The target was the regulatory chain of aspartate carbamoyltransferase (UniProt Q9YBD5). The site considered here combined helical surfaces, a short stretch of strand and several loops, with charged side chains interspersed among prolines and other nonpolar residues.

The target sequence was: MEGEGLLVRKIRSGVVIDHIPPGRAFTMLKALGLLPPRGYRWRIAVVINAESSKLGRKDILKIEGYKPRQRDLEVLGIIAPGATFNVIEDYKVVEKVKLKLPEESQGVLRCPNPTCITRKEREKAVSKMVLVSQDPPAYRCVYCGTTVMGDEIHDLISP

The binder was a nanobody of 119 residues, with the starting sequence: EVQLVESGGGVVQPGGSLRLSCAASGFTFSQEAMSWVRQAPGKGPEWVSSIFSRAGRTLYADSVKGRFTISRDNSKNTLYLQMNSLRPEDTALYYCAKDWYSWEKHDWSSQGTLVTVSS

Residues were numbered sequentially along each chain, without an antibody numbering scheme. Every structure and outcome described here came from computational prediction, and none from a laboratory measurement. Each step applied one or more swaps to the working design, the best variant up to that point, and was judged against it.

The first step was F52W. The starting design could not be placed reliably on the target, so binder Phe52 had no assignable contacts. On this prediction, the swap would make binding weaker, and it was dropped. The placement remained uncertain with the larger ring, leaving no structural explanation for the loss.

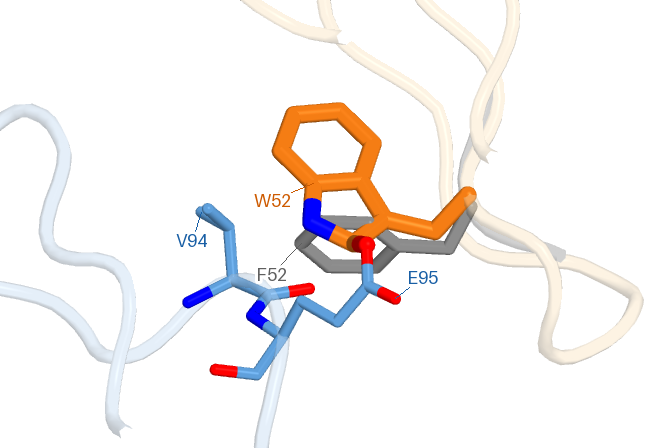
F52W near target Val94 and Glu95, with the old binder laid onto the new pose, the old side chain in gray, the new one in orange and target residues in blue. Throughout, dashed lines are the polar contacts of just the one model drawn; some don't hold up in repeat predictions, and the text doesn't count them.

The second step, F52D/A55R, introduced opposite charges at binder Phe52 and Ala55, neither of which had defined partners. Predicted affinity worsened, and the starting sequence was retained. Again no dependable arrangement emerged, and the effects of the two swaps could not be separated.

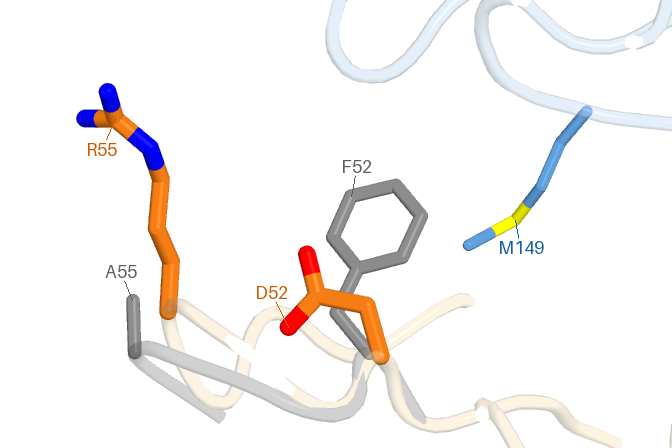
F52D/A55R near target Met149, with the old binder laid onto the new pose.

The third step, T28Y/F52Y, put tyrosines in place of binder Thr28 and Phe52, whose contacts were likewise unknown. For this variant, computed affinity rose, and it became the working design. The nanobody now adopted a defined position, with its Tyr28 against target Leu35 and its Tyr52 against the helical target residues Glu152 and Asp155. Tyrosine offers a broad ring with a polar tip, which plausibly suited both a nonpolar loop residue and an acidic surface, although neither swap could be credited alone.

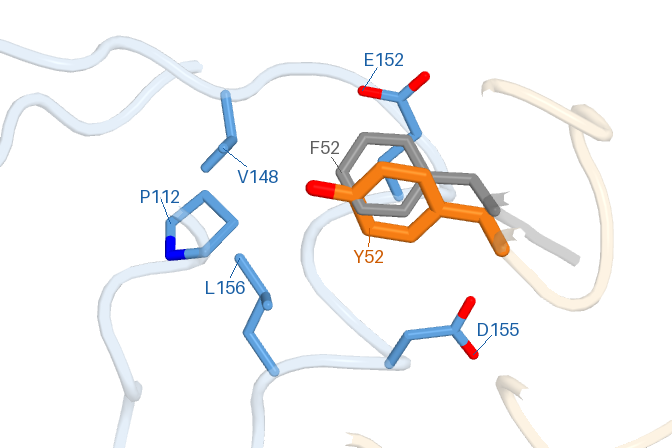
F52Y among target Pro112, Val148, Glu152, Asp155 and Leu156.

Next came S53N. Binder Ser53 formed hydrogen bonds to target Asp155 through both its backbone and its hydroxyl. The swap was expected to weaken binding greatly and was not kept. With asparagine, the complex lost its defined arrangement. The short serine probably let both groups reach the same aspartate, a geometry that a longer amide would struggle to reproduce.

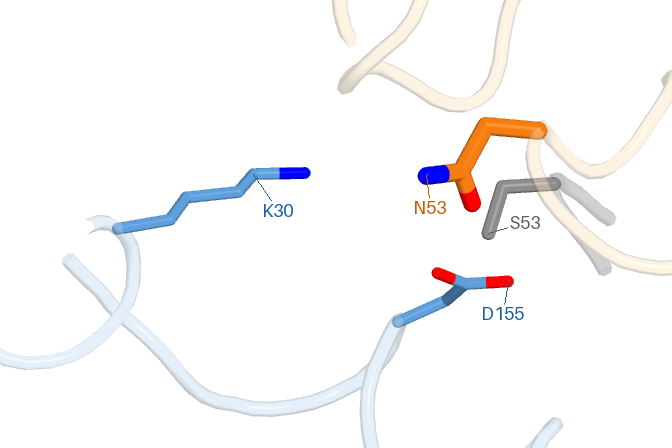
S53N beside target Lys30 and Asp155.

The swap W100Y altered binder Trp100, which rested on target Pro112 and Leu156. Against the working design, the variant lost heavily on predicted affinity and was set aside. No reliable contacts could be assigned to the tyrosine. One possibility was that its hydroxyl pointed into a largely nonpolar recess, where it would shed water without finding a partner.

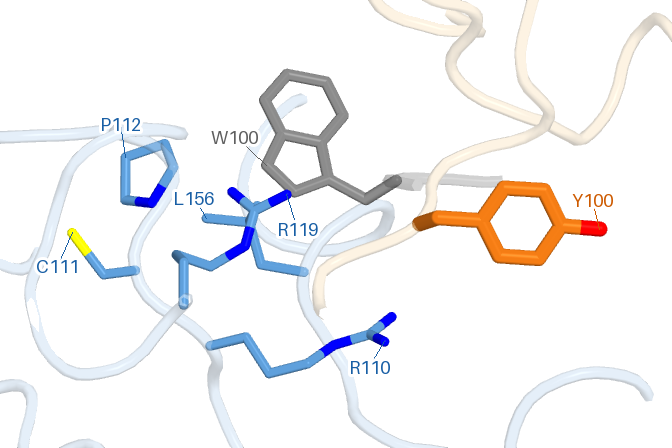
W100Y among target Arg110, Cys111, Pro112, Arg119 and Leu156.

The swap W100F replaced the same tryptophan, still lying on target Pro112 and Leu156. The prediction was for much stronger binding, and phenylalanine was carried forward. Binder Phe100 contacted target Pro112 and Asp155, and its backbone formed a hydrogen bond with target Arg119. Binder Arg57 and Tyr101 gained hydrogen bonds to the target backbone at Thr147 and Arg110, respectively, while binder Glu104 gained a salt bridge to target Arg119. Binder Asp99 lost its salt bridge to target Arg110, and Arg57 some packing against target Glu152. Taken together, the three aromatic residues suggested that a compact ring without a hydroxyl fitted best and allowed the surrounding loops to settle.

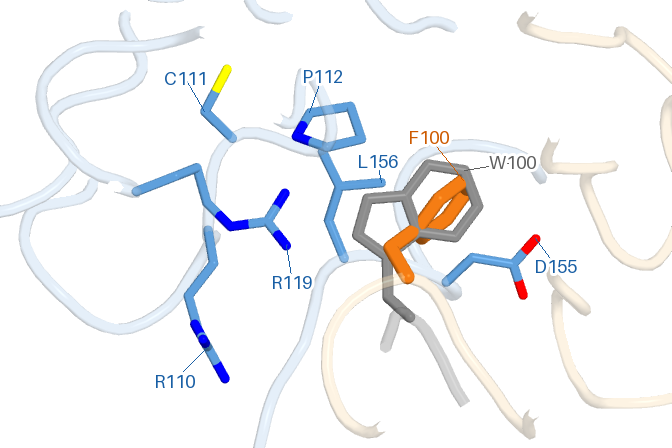
W100F among target Arg110, Cys111, Pro112, Arg119, Asp155 and Leu156.

The following step was Y28F/R57H. Binder Tyr28 then touched target Phe26 and Leu35, while binder Arg57 bonded to the backbone of target Thr147 and formed a salt bridge with target Glu152. Modelled affinity worsened, and neither swap was retained. Phe28 kept only the Leu35 contact. His57 lay against Glu152 and hydrogen-bonded to it through backbone and side chain, but lacked the salt bridge and the link to Thr147. New contacts elsewhere, including those of binder Tyr52 and Leu59 with target Pro112, apparently did not compensate. Either swap could have been responsible.

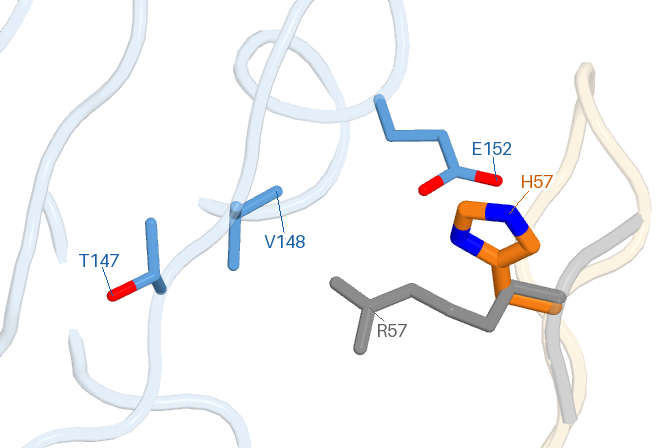
R57H beside target Thr147, Val148 and Glu152.

The single swap R57Q replaced the same arginine, with its links to target Thr147 and Glu152. Computed affinity fell sharply relative to the working design, so arginine stayed. The glutamine variant could not be positioned with confidence. A flexible, neutral side chain may have given up the arginine's interactions without securing replacements.

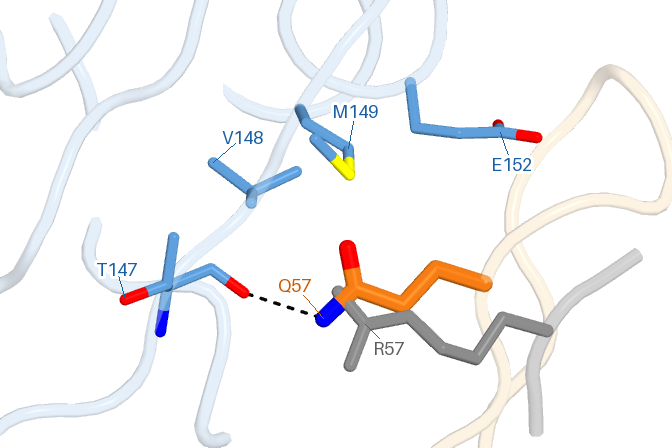
R57Q beside target Thr147, Val148, Met149 and Glu152.

With R57T, a short, branched residue took the place of the arginine that spanned target Thr147 and Glu152. This swap was expected to leave binding about unchanged, and the working design kept Arg57. Thr57 hydrogen-bonded to Glu152 through both backbone and side chain, and the backbone of binder Gly56 joined in. Binder Tyr101 also gained contacts with target Leu156. A positive charge at position 57 therefore seemed dispensable when other interactions made up for it.

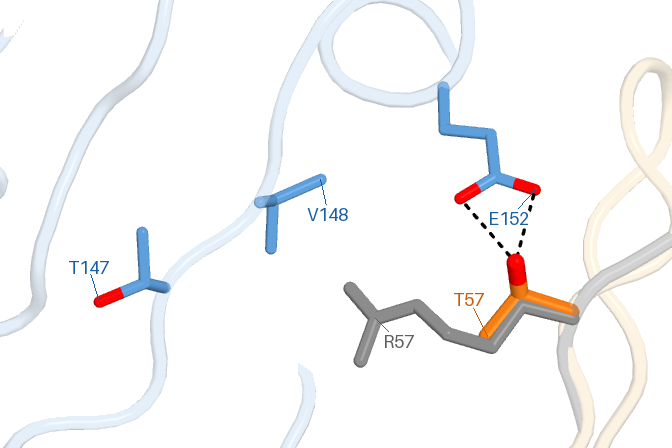
R57T beside target Thr147, Val148 and Glu152.

The pair E32W/L59M changed binder Glu32, which lay against target Lys30 in a salt bridge, and binder Leu59, which only grazed target Pro112. Against the working design, the variant roughly tied on predicted affinity and was not adopted. Trp32 covered target Lys30 and Pro159, and Met59 met Pro112 more fully. Binder Arg54 traded a hydrogen bond with target Thr27 for a salt bridge with target Asp151. The added packing may have offset the lost charge pair at Lys30, though the individual effects were unresolved.

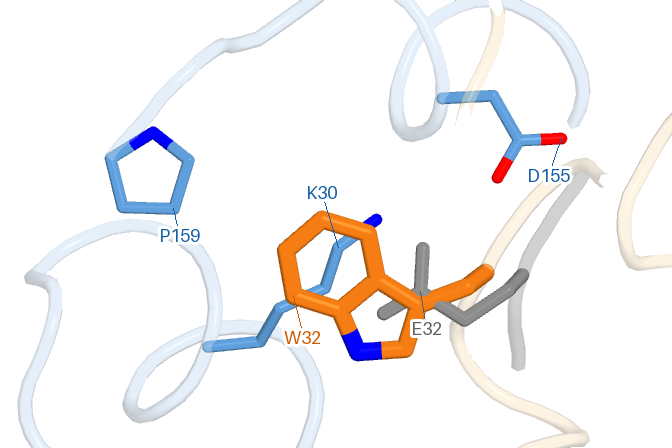
E32W among target Lys30, Asp155 and Pro159.

The next step combined three swaps, Q31E/A55S/L59M. Binder Gln31 touched target Phe26 and Lys30, bonding to the latter through its backbone; binder Ala55 rested on target Glu152; and binder Leu59 scarcely reached target Pro112. On this prediction, the combination would make binding stronger, and all three swaps entered the working design. Glu31 preserved the Lys30 contacts and exchanged the Phe26 contact for a hydrogen bond to target Thr27. Ser55 added a hydrogen bond to Glu152, Met59 settled against Pro112, and binder Tyr101 gained packing with target Leu156. The improvement plausibly reflected several modest additions that left the Glu32 salt bridge intact, but it could not be assigned to any one swap.

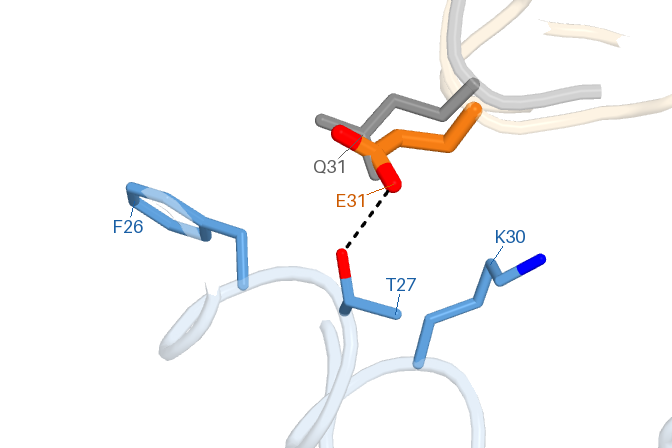
Q31E beside target Phe26, Thr27 and Lys30.

Another triple swap, M59R/Y101D/E104Q, followed. Binder Met59 lay on target Pro112. Binder Tyr101 contacted target Arg110, Arg119 and Leu156, bonding to the backbones of Arg110 and Leu156, and binder Glu104 formed salt bridges with both arginines. Predicted affinity worsened greatly, and the swaps were discarded. Asp101 took over the two salt bridges but lacked the tyrosine's hydrogen bonds and most of its packing, while Gln104 merely brushed target Glu121. Arg59 bonded to the backbone of Pro112 and touched target Asn113. Hydrogen bonds from binder Glu31 to target Thr27 and from binder Arg57 to target Thr147 also disappeared. Charge pairing alone seemed insufficient here, and an extra arginine near a basic patch may have added to the cost.

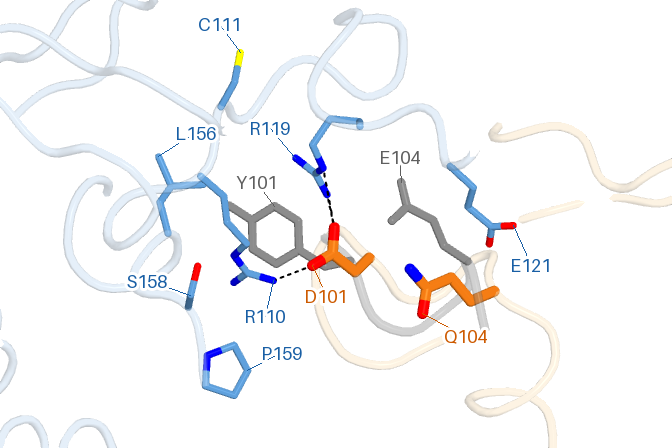
Y101D/E104Q among target Arg110, Arg119, Glu121, Leu156 and nearby residues.

The combination E31W/A33Q/Y101Q involved binder Glu31, which engaged target Thr27 and Lys30; binder Ala33, which sat against target Asp155; and binder Tyr101, with its contacts to target Arg110, Arg119 and Leu156. For this variant, modelled affinity fell steeply, and the working design was unchanged. No trustworthy placement remained to show the cause. Crowding at positions 31 and 33 and removal of the tyrosine ring were all plausible contributors.

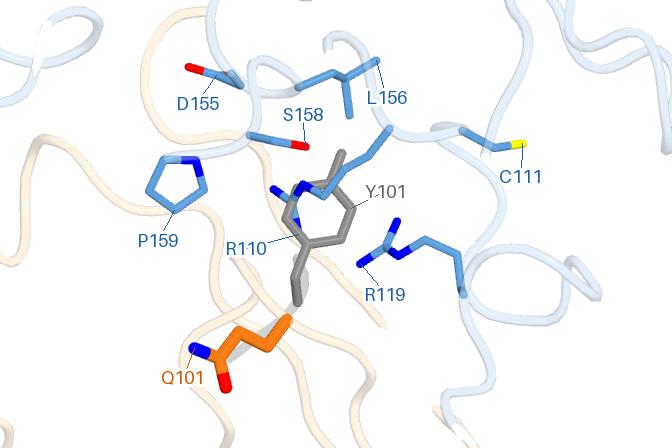
Y101Q among target Arg110, Arg119, Asp155, Leu156 and nearby residues.

The swap A33Y enlarged binder Ala33, whose methyl group lay against target Asp155. It was expected to weaken binding substantially and was rejected. Tyr33 still touched Asp155, but binder Met59 and Phe100 both lost contact with target Pro112, and binder Arg57 lost its bond to target Thr147. Binder Arg54 gained a hydrogen bond to the backbone of target Gly23 while coming close to the like-charged target Arg24. The bulky ring probably acted as a wedge, displacing the interface around it.

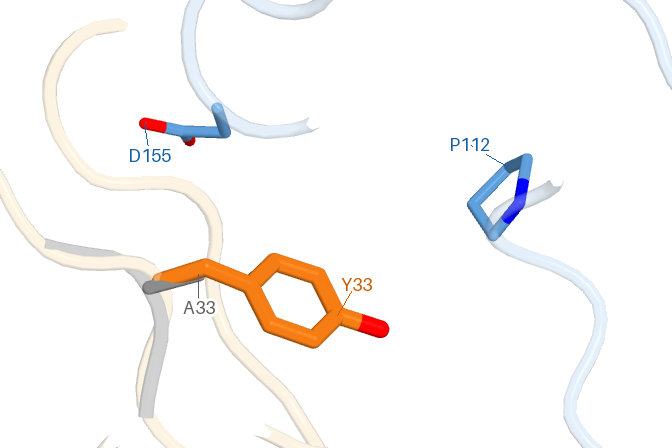
A33Y beside target Pro112 and Asp155.

The best design overall carried T28Y/Q31E/F52Y/A55S/L59M/W100F. It had a confidently modelled interface and was predicted to bind far better than the starting nanobody.

Its sequence was: EVQLVESGGGVVQPGGSLRLSCAASGFYFSEEAMSWVRQAPGKGPEWVSSIYSRSGRTMYADSVKGRFTISRDNSKNTLYLQMNSLRPEDTALYYCAKDFYSWEKHDWSSQGTLVTVSS

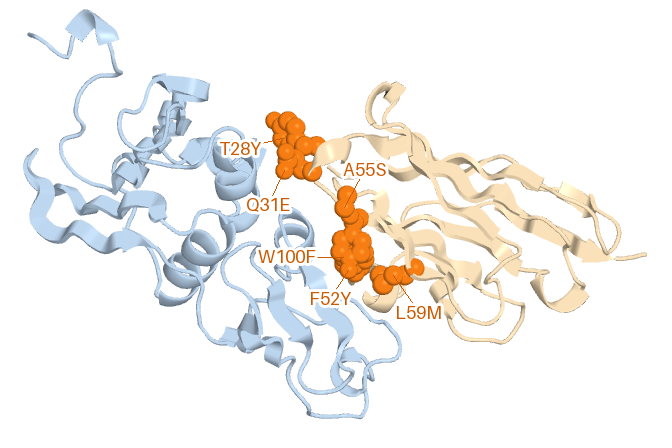
The whole final complex, with the target in pale blue, the binder in pale orange and the side chains that differ from the start as orange spheres.

In sum, the predictions favored a binder that fitted closely around the target helix bearing Glu152, Asp155 and Leu156 and the adjacent loop at Pro112. On the binder, this meant a small residue at position 33, serine at 53 to hold target Asp155, and phenylalanine at 100 in preference to tryptophan or tyrosine. Position 57 could engage target Glu152 with either arginine or threonine. Binder Tyr101 and Glu104 together supplied ring packing, hydrogen bonds and negative charge to the patch around target Arg110 and Arg119. Tyrosines at 28 and 52 were favored as a pair, and Glu31, Ser55 and Met59 as a group. The predictions disfavored added bulk at 33, tryptophan at 52, asparagine at 53, glutamine at 57, a ring hydroxyl at 100, and both combinations that replaced Tyr101 with a smaller polar residue.